# Sequence variants of a minibinder against an NlpC/P60 protein

The target is a bacterial NlpC/P60 domain-containing protein.

Target sequence: MPSLKKLTFYCLLFLLPLSAAQAKTIAEARGEVVRETMTYLNTPYLWGGMHPSTGMDCSAFVKLVYGKAGISLPRVSREQFSQSQYLKPSGVLPGDLVFFAMKHPGTAKVDHVGIYVGKGFFVHASFTNGVHIDSVSNPYYYARLVSLRKYRGF

Starting binder: MSKEEKEEKRIEYLYELEEPFSEIEKKFQLGKYDEYVDIMERFKKIAHEPFARELYEKIEKYVKLPHDPEKDKKFFKKYKLKLNKFVKEEWKKL

All structures and outcomes here are computed, and none has been measured experimentally.

## 1. V87A

With V87A, the modelled interface deteriorates relative to the starting design, which serves as the template until a mutant outperforms it. Val87, on the binder's fourth helix, rests against target Leu41, and the alanine version cannot be placed reliably. Alanine is probably too short to maintain this hydrophobic contact.

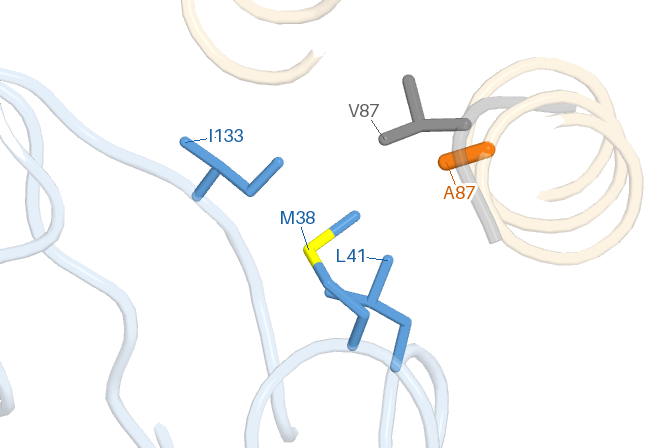
V87A beside target Met38, Leu41 and Ile133, with the old side chain gray, the new one orange and target residues blue. Dashes in these pictures mark polar contacts in a single prediction; only those that persist from model to model count as bonds in the text.

## 2. N84Q

N84Q is predicted to impair binding. Binder Asn84 touches target Leu41 and hydrogen-bonds to Asn42 and His132, whereas the mutant has no dependable docking geometry. Glutamine offers the same amide one carbon farther out, which may spoil the spacing of those bonds.

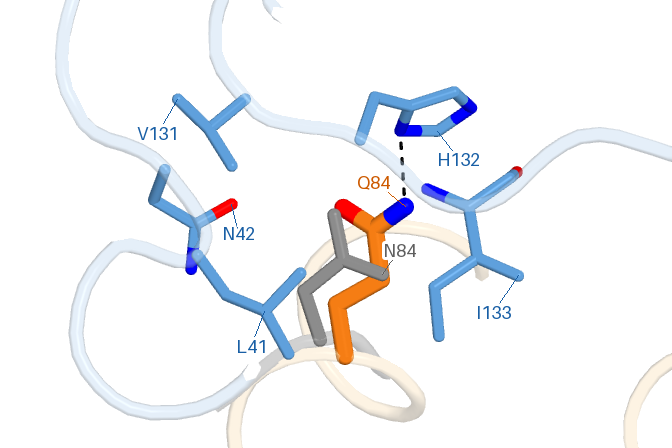
N84Q with target Leu41, Asn42, His132 and Ile133.

## 3. E7D+E12N+E18R

The E7D+E12N+E18R mutant is less likely to bind, by the model. On the template's first helix, Glu7 grazes target Arg35, Glu12 forms a salt bridge with target Lys119, and Glu18 lies against target Ile133. Giving up the salt bridge could matter, but with three substitutions and an uncertain pose, the cause cannot be assigned.

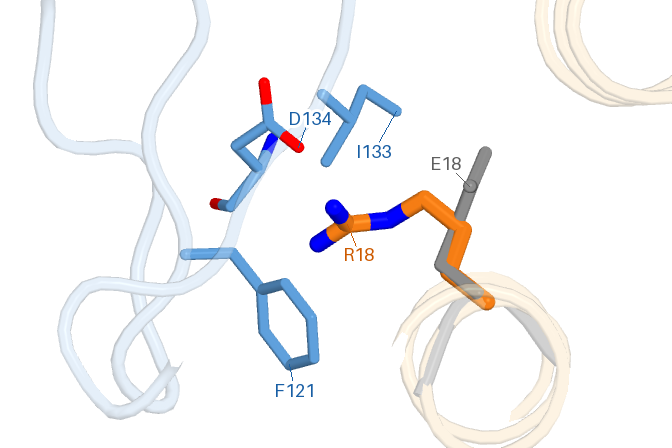
E18R laid onto the template's pose, near target Phe121, Ile133 and Asp134.

## 4. N84F

The modelled interface deteriorates with N84F, and no trustworthy complex emerges. Phenylalanine cannot reproduce the side-chain hydrogen bonds from binder Asn84 to target Asn42 and His132, and its ring may be too bulky for the site.

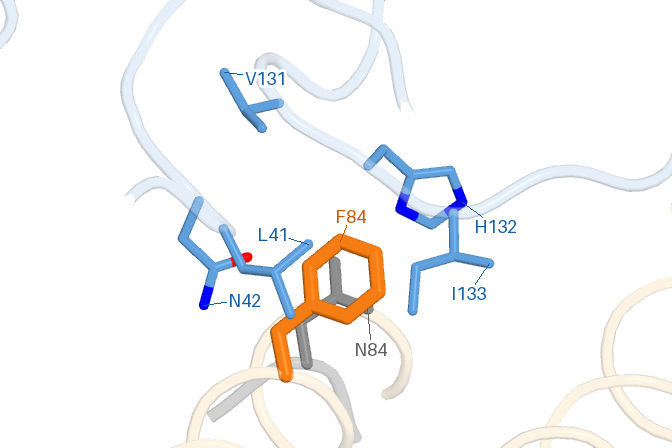
N84F laid onto the template's pose, among target Leu41, Asn42, His132 and Ile133.

## 5. L81K

By the model, L81K makes binding less likely. Binder Leu81 meets target Asn42 through both packing and a backbone hydrogen bond. Lysine could keep the backbone bond, so poorer packing is a possible explanation in this template, though the mutant's placement is too uncertain to check.

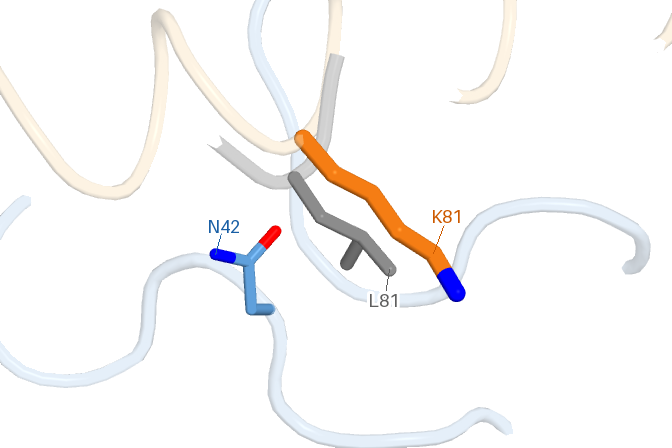
L81K next to target Asn42.

## 6. N84T

N84T is predicted to impair binding, so the starting design remains the template. The model finds no convincing pose, and threonine's short, branched side chain may fail to reach target Asn42 and His132. Together with the glutamine and phenylalanine results, this suggests that binder position 84 depends on asparagine's particular length and polarity.

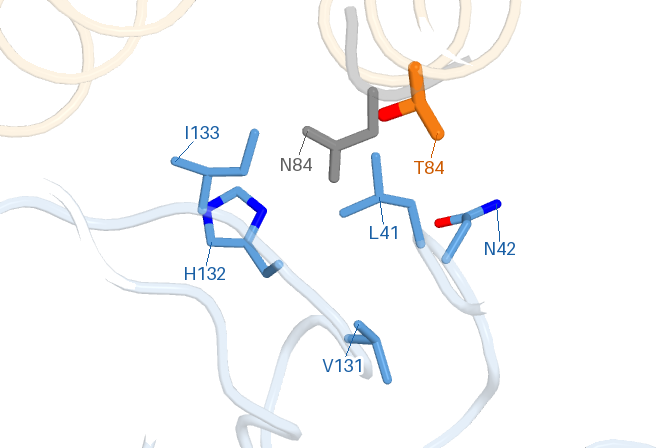
N84T surrounded by target Leu41, Asn42, Val131, His132 and Ile133.

## 7. E19I

E19I improves the modelled interface greatly and becomes the template. Both the old glutamate and the new isoleucine lie against target Phe121. Elsewhere, the salt bridge to target Lys119 passes from binder Glu12 to Glu8.

A carboxylate is costly to strip of water and gets little back from an aromatic ring. The gain plausibly comes from relieving that mismatch, since the packing partner stays the same.

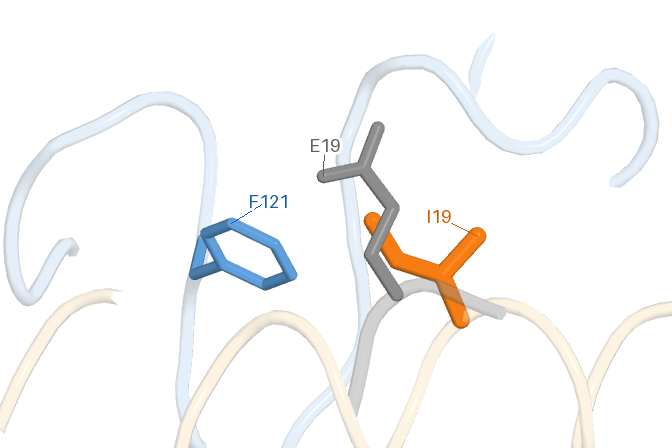
E19I against target Phe121.

## 8. E18L

Adding E18L is predicted to improve binding by a large margin, and it is carried forward. In the template, Glu18 hydrogen-bonds to target His132 and contacts Ile133. Leucine gives up that bond but reaches both Phe121 and Ile133 on the target, a hydrophobic pair that probably suits it better.

The binder also shifts. Its Ser22 and Lys26 pick up contacts with target Phe121 and Pro139, respectively, and its Gln29 hydrogen-bonds to target Asn138. In exchange, binder Glu8 and Glu12 leave target Lys119, and binder Tyr15 leaves target Met38. Some of the benefit may come from this new seating.

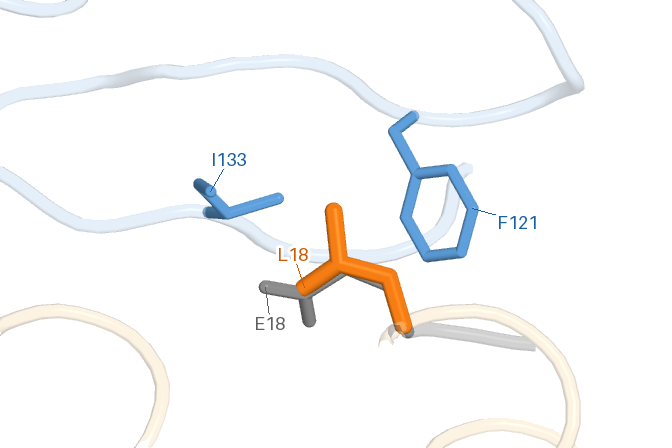
E18L with target Phe121 and Ile133, the old binder laid onto the new pose.

## 9. V87Y

The V87Y mutant is far less likely to bind, by the model. Binder Val87 now touches both Leu41 and Ile133 of the target, while tyrosine keeps only Ile133. Nearby, binder Asn84 trades its packing and hydrogen bond with target Ile133 for contacts with Leu41 and Asn42, and binder Tyr15 loses target Phe121 while gaining Val117.

The large ring seems to disturb the surrounding fit. Given the alanine result, position 87 appears to favor an intermediate size.

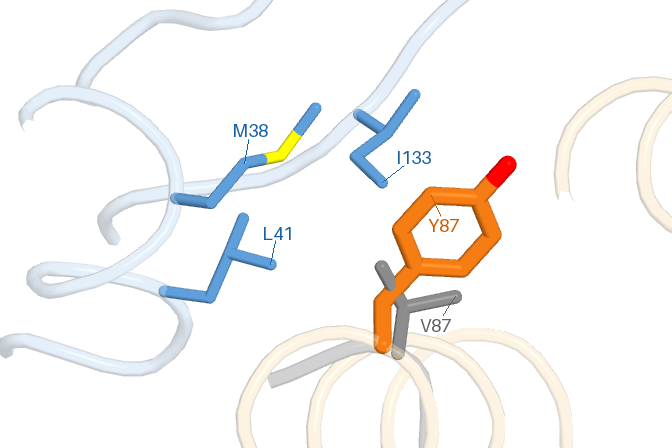
V87Y near target Met38, Leu41 and Ile133.

## 10. E25I

E25I leaves predicted binding essentially unchanged and is not kept. Either side chain only brushes target Asn138. Replacing an acid with a hydrophobic residue apparently offers little where there is hardly any target surface to cover.

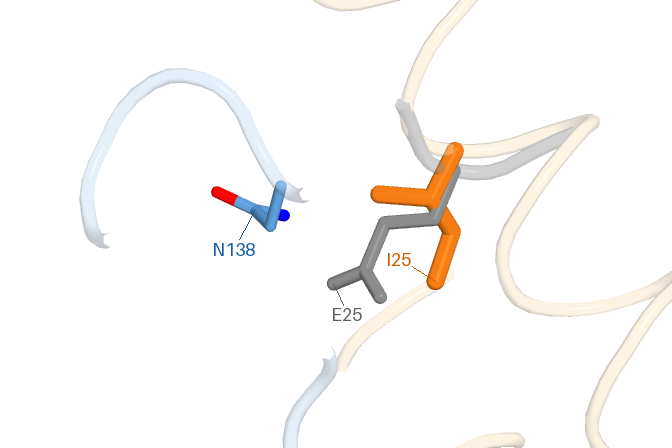
E25I beside target Asn138.

## 11. I19K+K26S+L81K

The modelled interface improves with I19K+K26S+L81K, and all three substitutions enter the template. Binder Lys19 retains the contact with target Phe121, and binder Ser26 the one with target Pro139. Binder Lys81 makes a backbone hydrogen bond to target Asn42, which Leu81 scarcely reaches in the preceding template.

Elsewhere, binder Tyr15 gains packing with target Val117, binder Asn84 with target Leu41, and binder Lys77 bonds to the backbone of target Thr128. Binder Gln29 loses contact with target Pro139.

No single substitution can take the credit. L81K is unfavorable alone in mutant 5, so either its effect depends on context or the others outweigh it. Lysine's acceptance at position 19 suggests that losing glutamate matters more than having isoleucine.

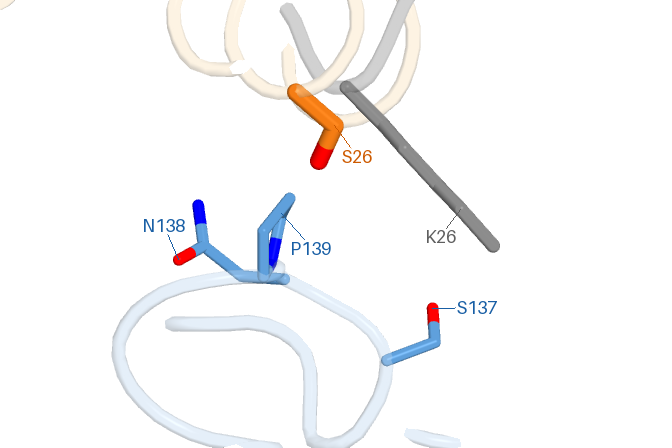
K26S alongside target Ser137, Asn138 and Pro139.

## 12. Y15L+K77H+K80R

Y15L+K77H+K80R is predicted to impair binding. Binder Leu15 still covers target Val117, Lys119 and Phe121 and adds Gly118, but lacks tyrosine's hydrogen bond to the Val117 backbone. Binder His77 loses the bond to target Thr128 and merely skims Asn129. Binder Arg80 preserves lysine's contact with target His132 and salt bridge with Asp134.

New salt bridges from binder Glu7 and Glu8 to target Arg35 do not rescue the mutant. The lost hydrogen bonds, including that from binder Lys81 to target Asn42, may together explain the decline.

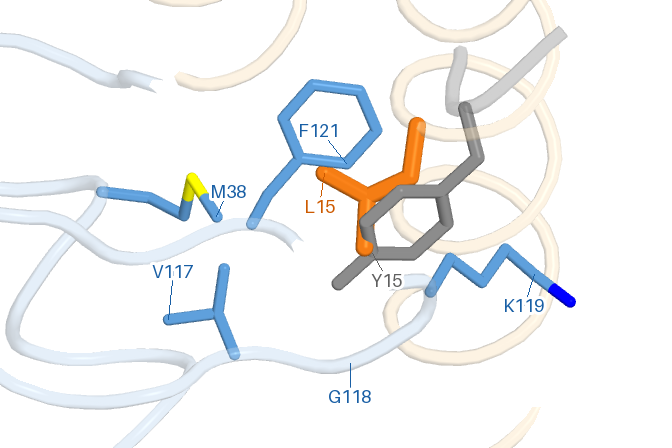
Y15L among target Met38, Val117, Gly118, Lys119 and Phe121.

## 13. K19Y

With K19Y, the design is about as likely to bind as before, by the model, so Lys19 stays. Tyrosine keeps the contact with target Phe121 and adds a hydrogen bond to the backbone of target Lys119. That bond may simply replace one to water. Position 19 seems tolerant once the acid is gone.

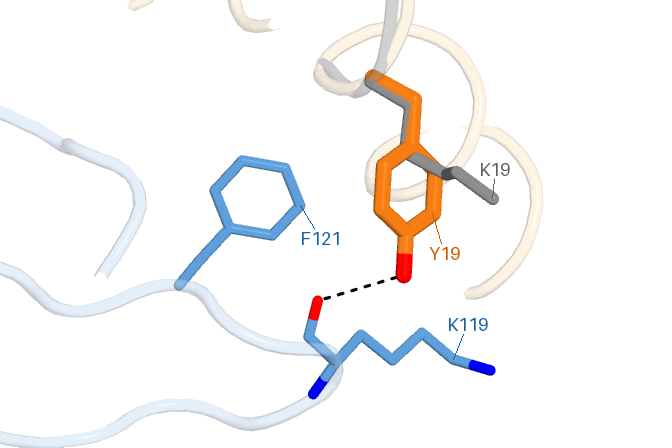
K19Y with target Lys119 and Phe121.

## 14. Q29L+K81L+N84L

The modelled interface deteriorates sharply with Q29L+K81L+N84L. Binder Leu29 loses glutamine's hydrogen bond to target Asn138 and finds no lasting partner. Binder Leu81 keeps the backbone bond to target Asn42 and adds packing there. Binder Leu84 still touches target Leu41, His132 and Ile133, but no longer bonds to the Ile133 backbone.

Binder Lys80 picks up a bond to that backbone, while binder Lys19, Ser26 and Lys77 lose contacts. A penalty from N84L would fit the earlier results at that position, although it is not isolated here.

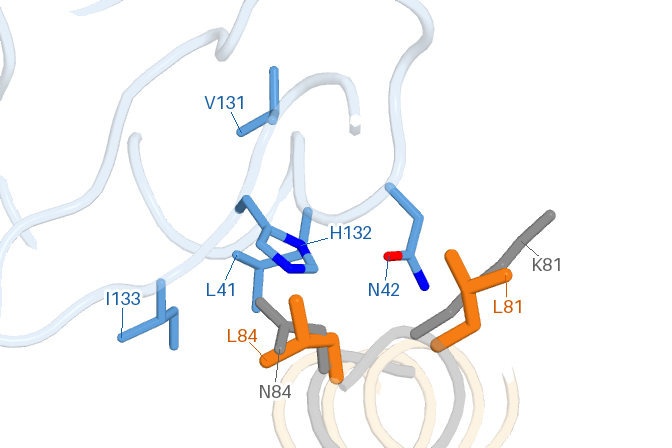
N84L and K81L near target Leu41, Asn42, His132 and Ile133.

## 15. K44S+E60K+W91Y

K44S+E60K+W91Y makes no appreciable difference to the modelled interface, and the template stands. Binder positions 44 and 60, on the second and third helices, have no persistent target contact before or after. Binder Tyr91 keeps tryptophan's contacts with target Arg35 and Met38 but loses Val34, while binder Lys88 gains target Thr39. A smaller aromatic ring appears adequate in this combination.

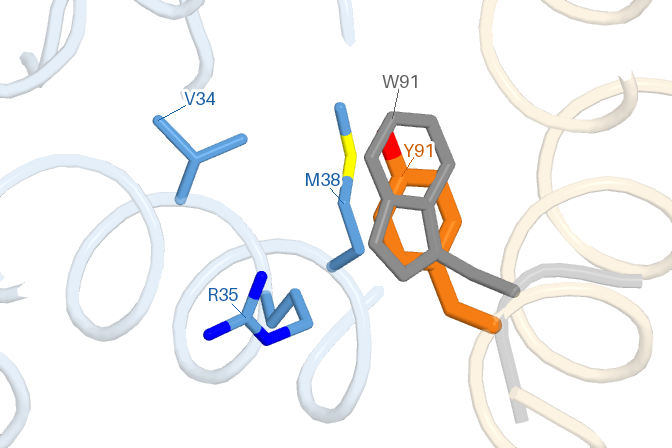
W91Y against target Val34, Arg35 and Met38.

## 16. L18F+S26F+K88G

L18F+S26F+K88G is predicted to impair binding severely. Binder Phe18 contacts target Phe121 and Ile133 as leucine does, while binder Phe26 leaves target Pro139 for Ser135, Ser137 and Asn138. Binder Gly88 gives up lysine's packing against target Leu41 and the hydrogen bond to its backbone. The bonds from binder Gln29 and Lys77 also disappear.

The two rings may crowd the interface, and glycine may destabilize the helix, but their effects cannot be separated.

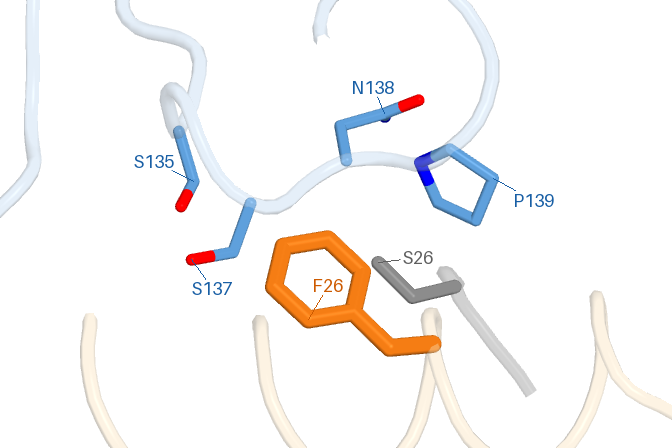
S26F beside target Ser135, Ser137, Asn138 and Pro139.

## What this target wants from a binder

The best design overall is mutant 11, which carries E18L+E19K+K26S+L81K relative to the start. Its interface is confidently modelled, and its predicted binding is far better than the starting design's.

Final sequence: MSKEEKEEKRIEYLYELLKPFSEIESKFQLGKYDEYVDIMERFKKIAHEPFARELYEKIEKYVKLPHDPEKDKKFFKKYKKKLNKFVKEEWKKL

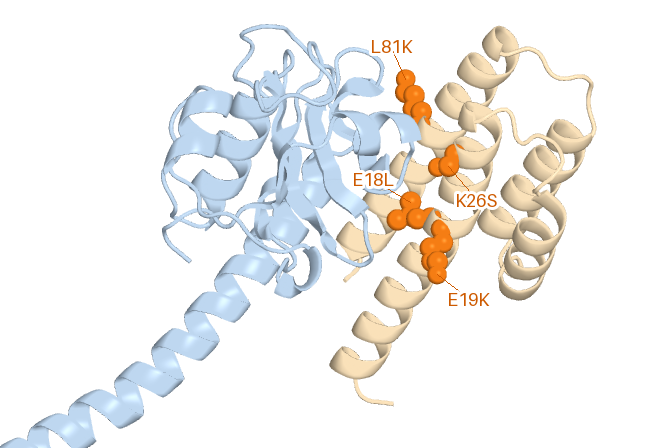
The final complex, with the target pale blue, the binder pale orange and side chains that differ from the start as orange spheres.

The predictions favor an interface carried by the binder's first and fourth helices. On the first, they favor leucine at 18 against target Phe121 and Ile133, and a non-acidic residue at 19, where isoleucine, lysine and tyrosine are all accommodated. Binder Tyr15 and Gln29 supply hydrogen bonds to target Val117 and Asn138, and small Ser26 sits by target Pro139, though these positions are tested only in combinations.

On the fourth helix, the clearest preferences are asparagine at 84 for hydrogen bonding and valine at 87 for compact packing against target Leu41 and Ile133. Binder lysines at 77, 80, 81 and 88 add polar contacts, and an aromatic residue at 91 covers target Arg35 and Met38.

The predictions argue against glutamate at binder positions 18 and 19, replacing Asn84, and making Val87 much smaller or larger. They also caution against exchanging hydrogen-bonding side chains for purely hydrophobic ones outside the 18 and 19 pair.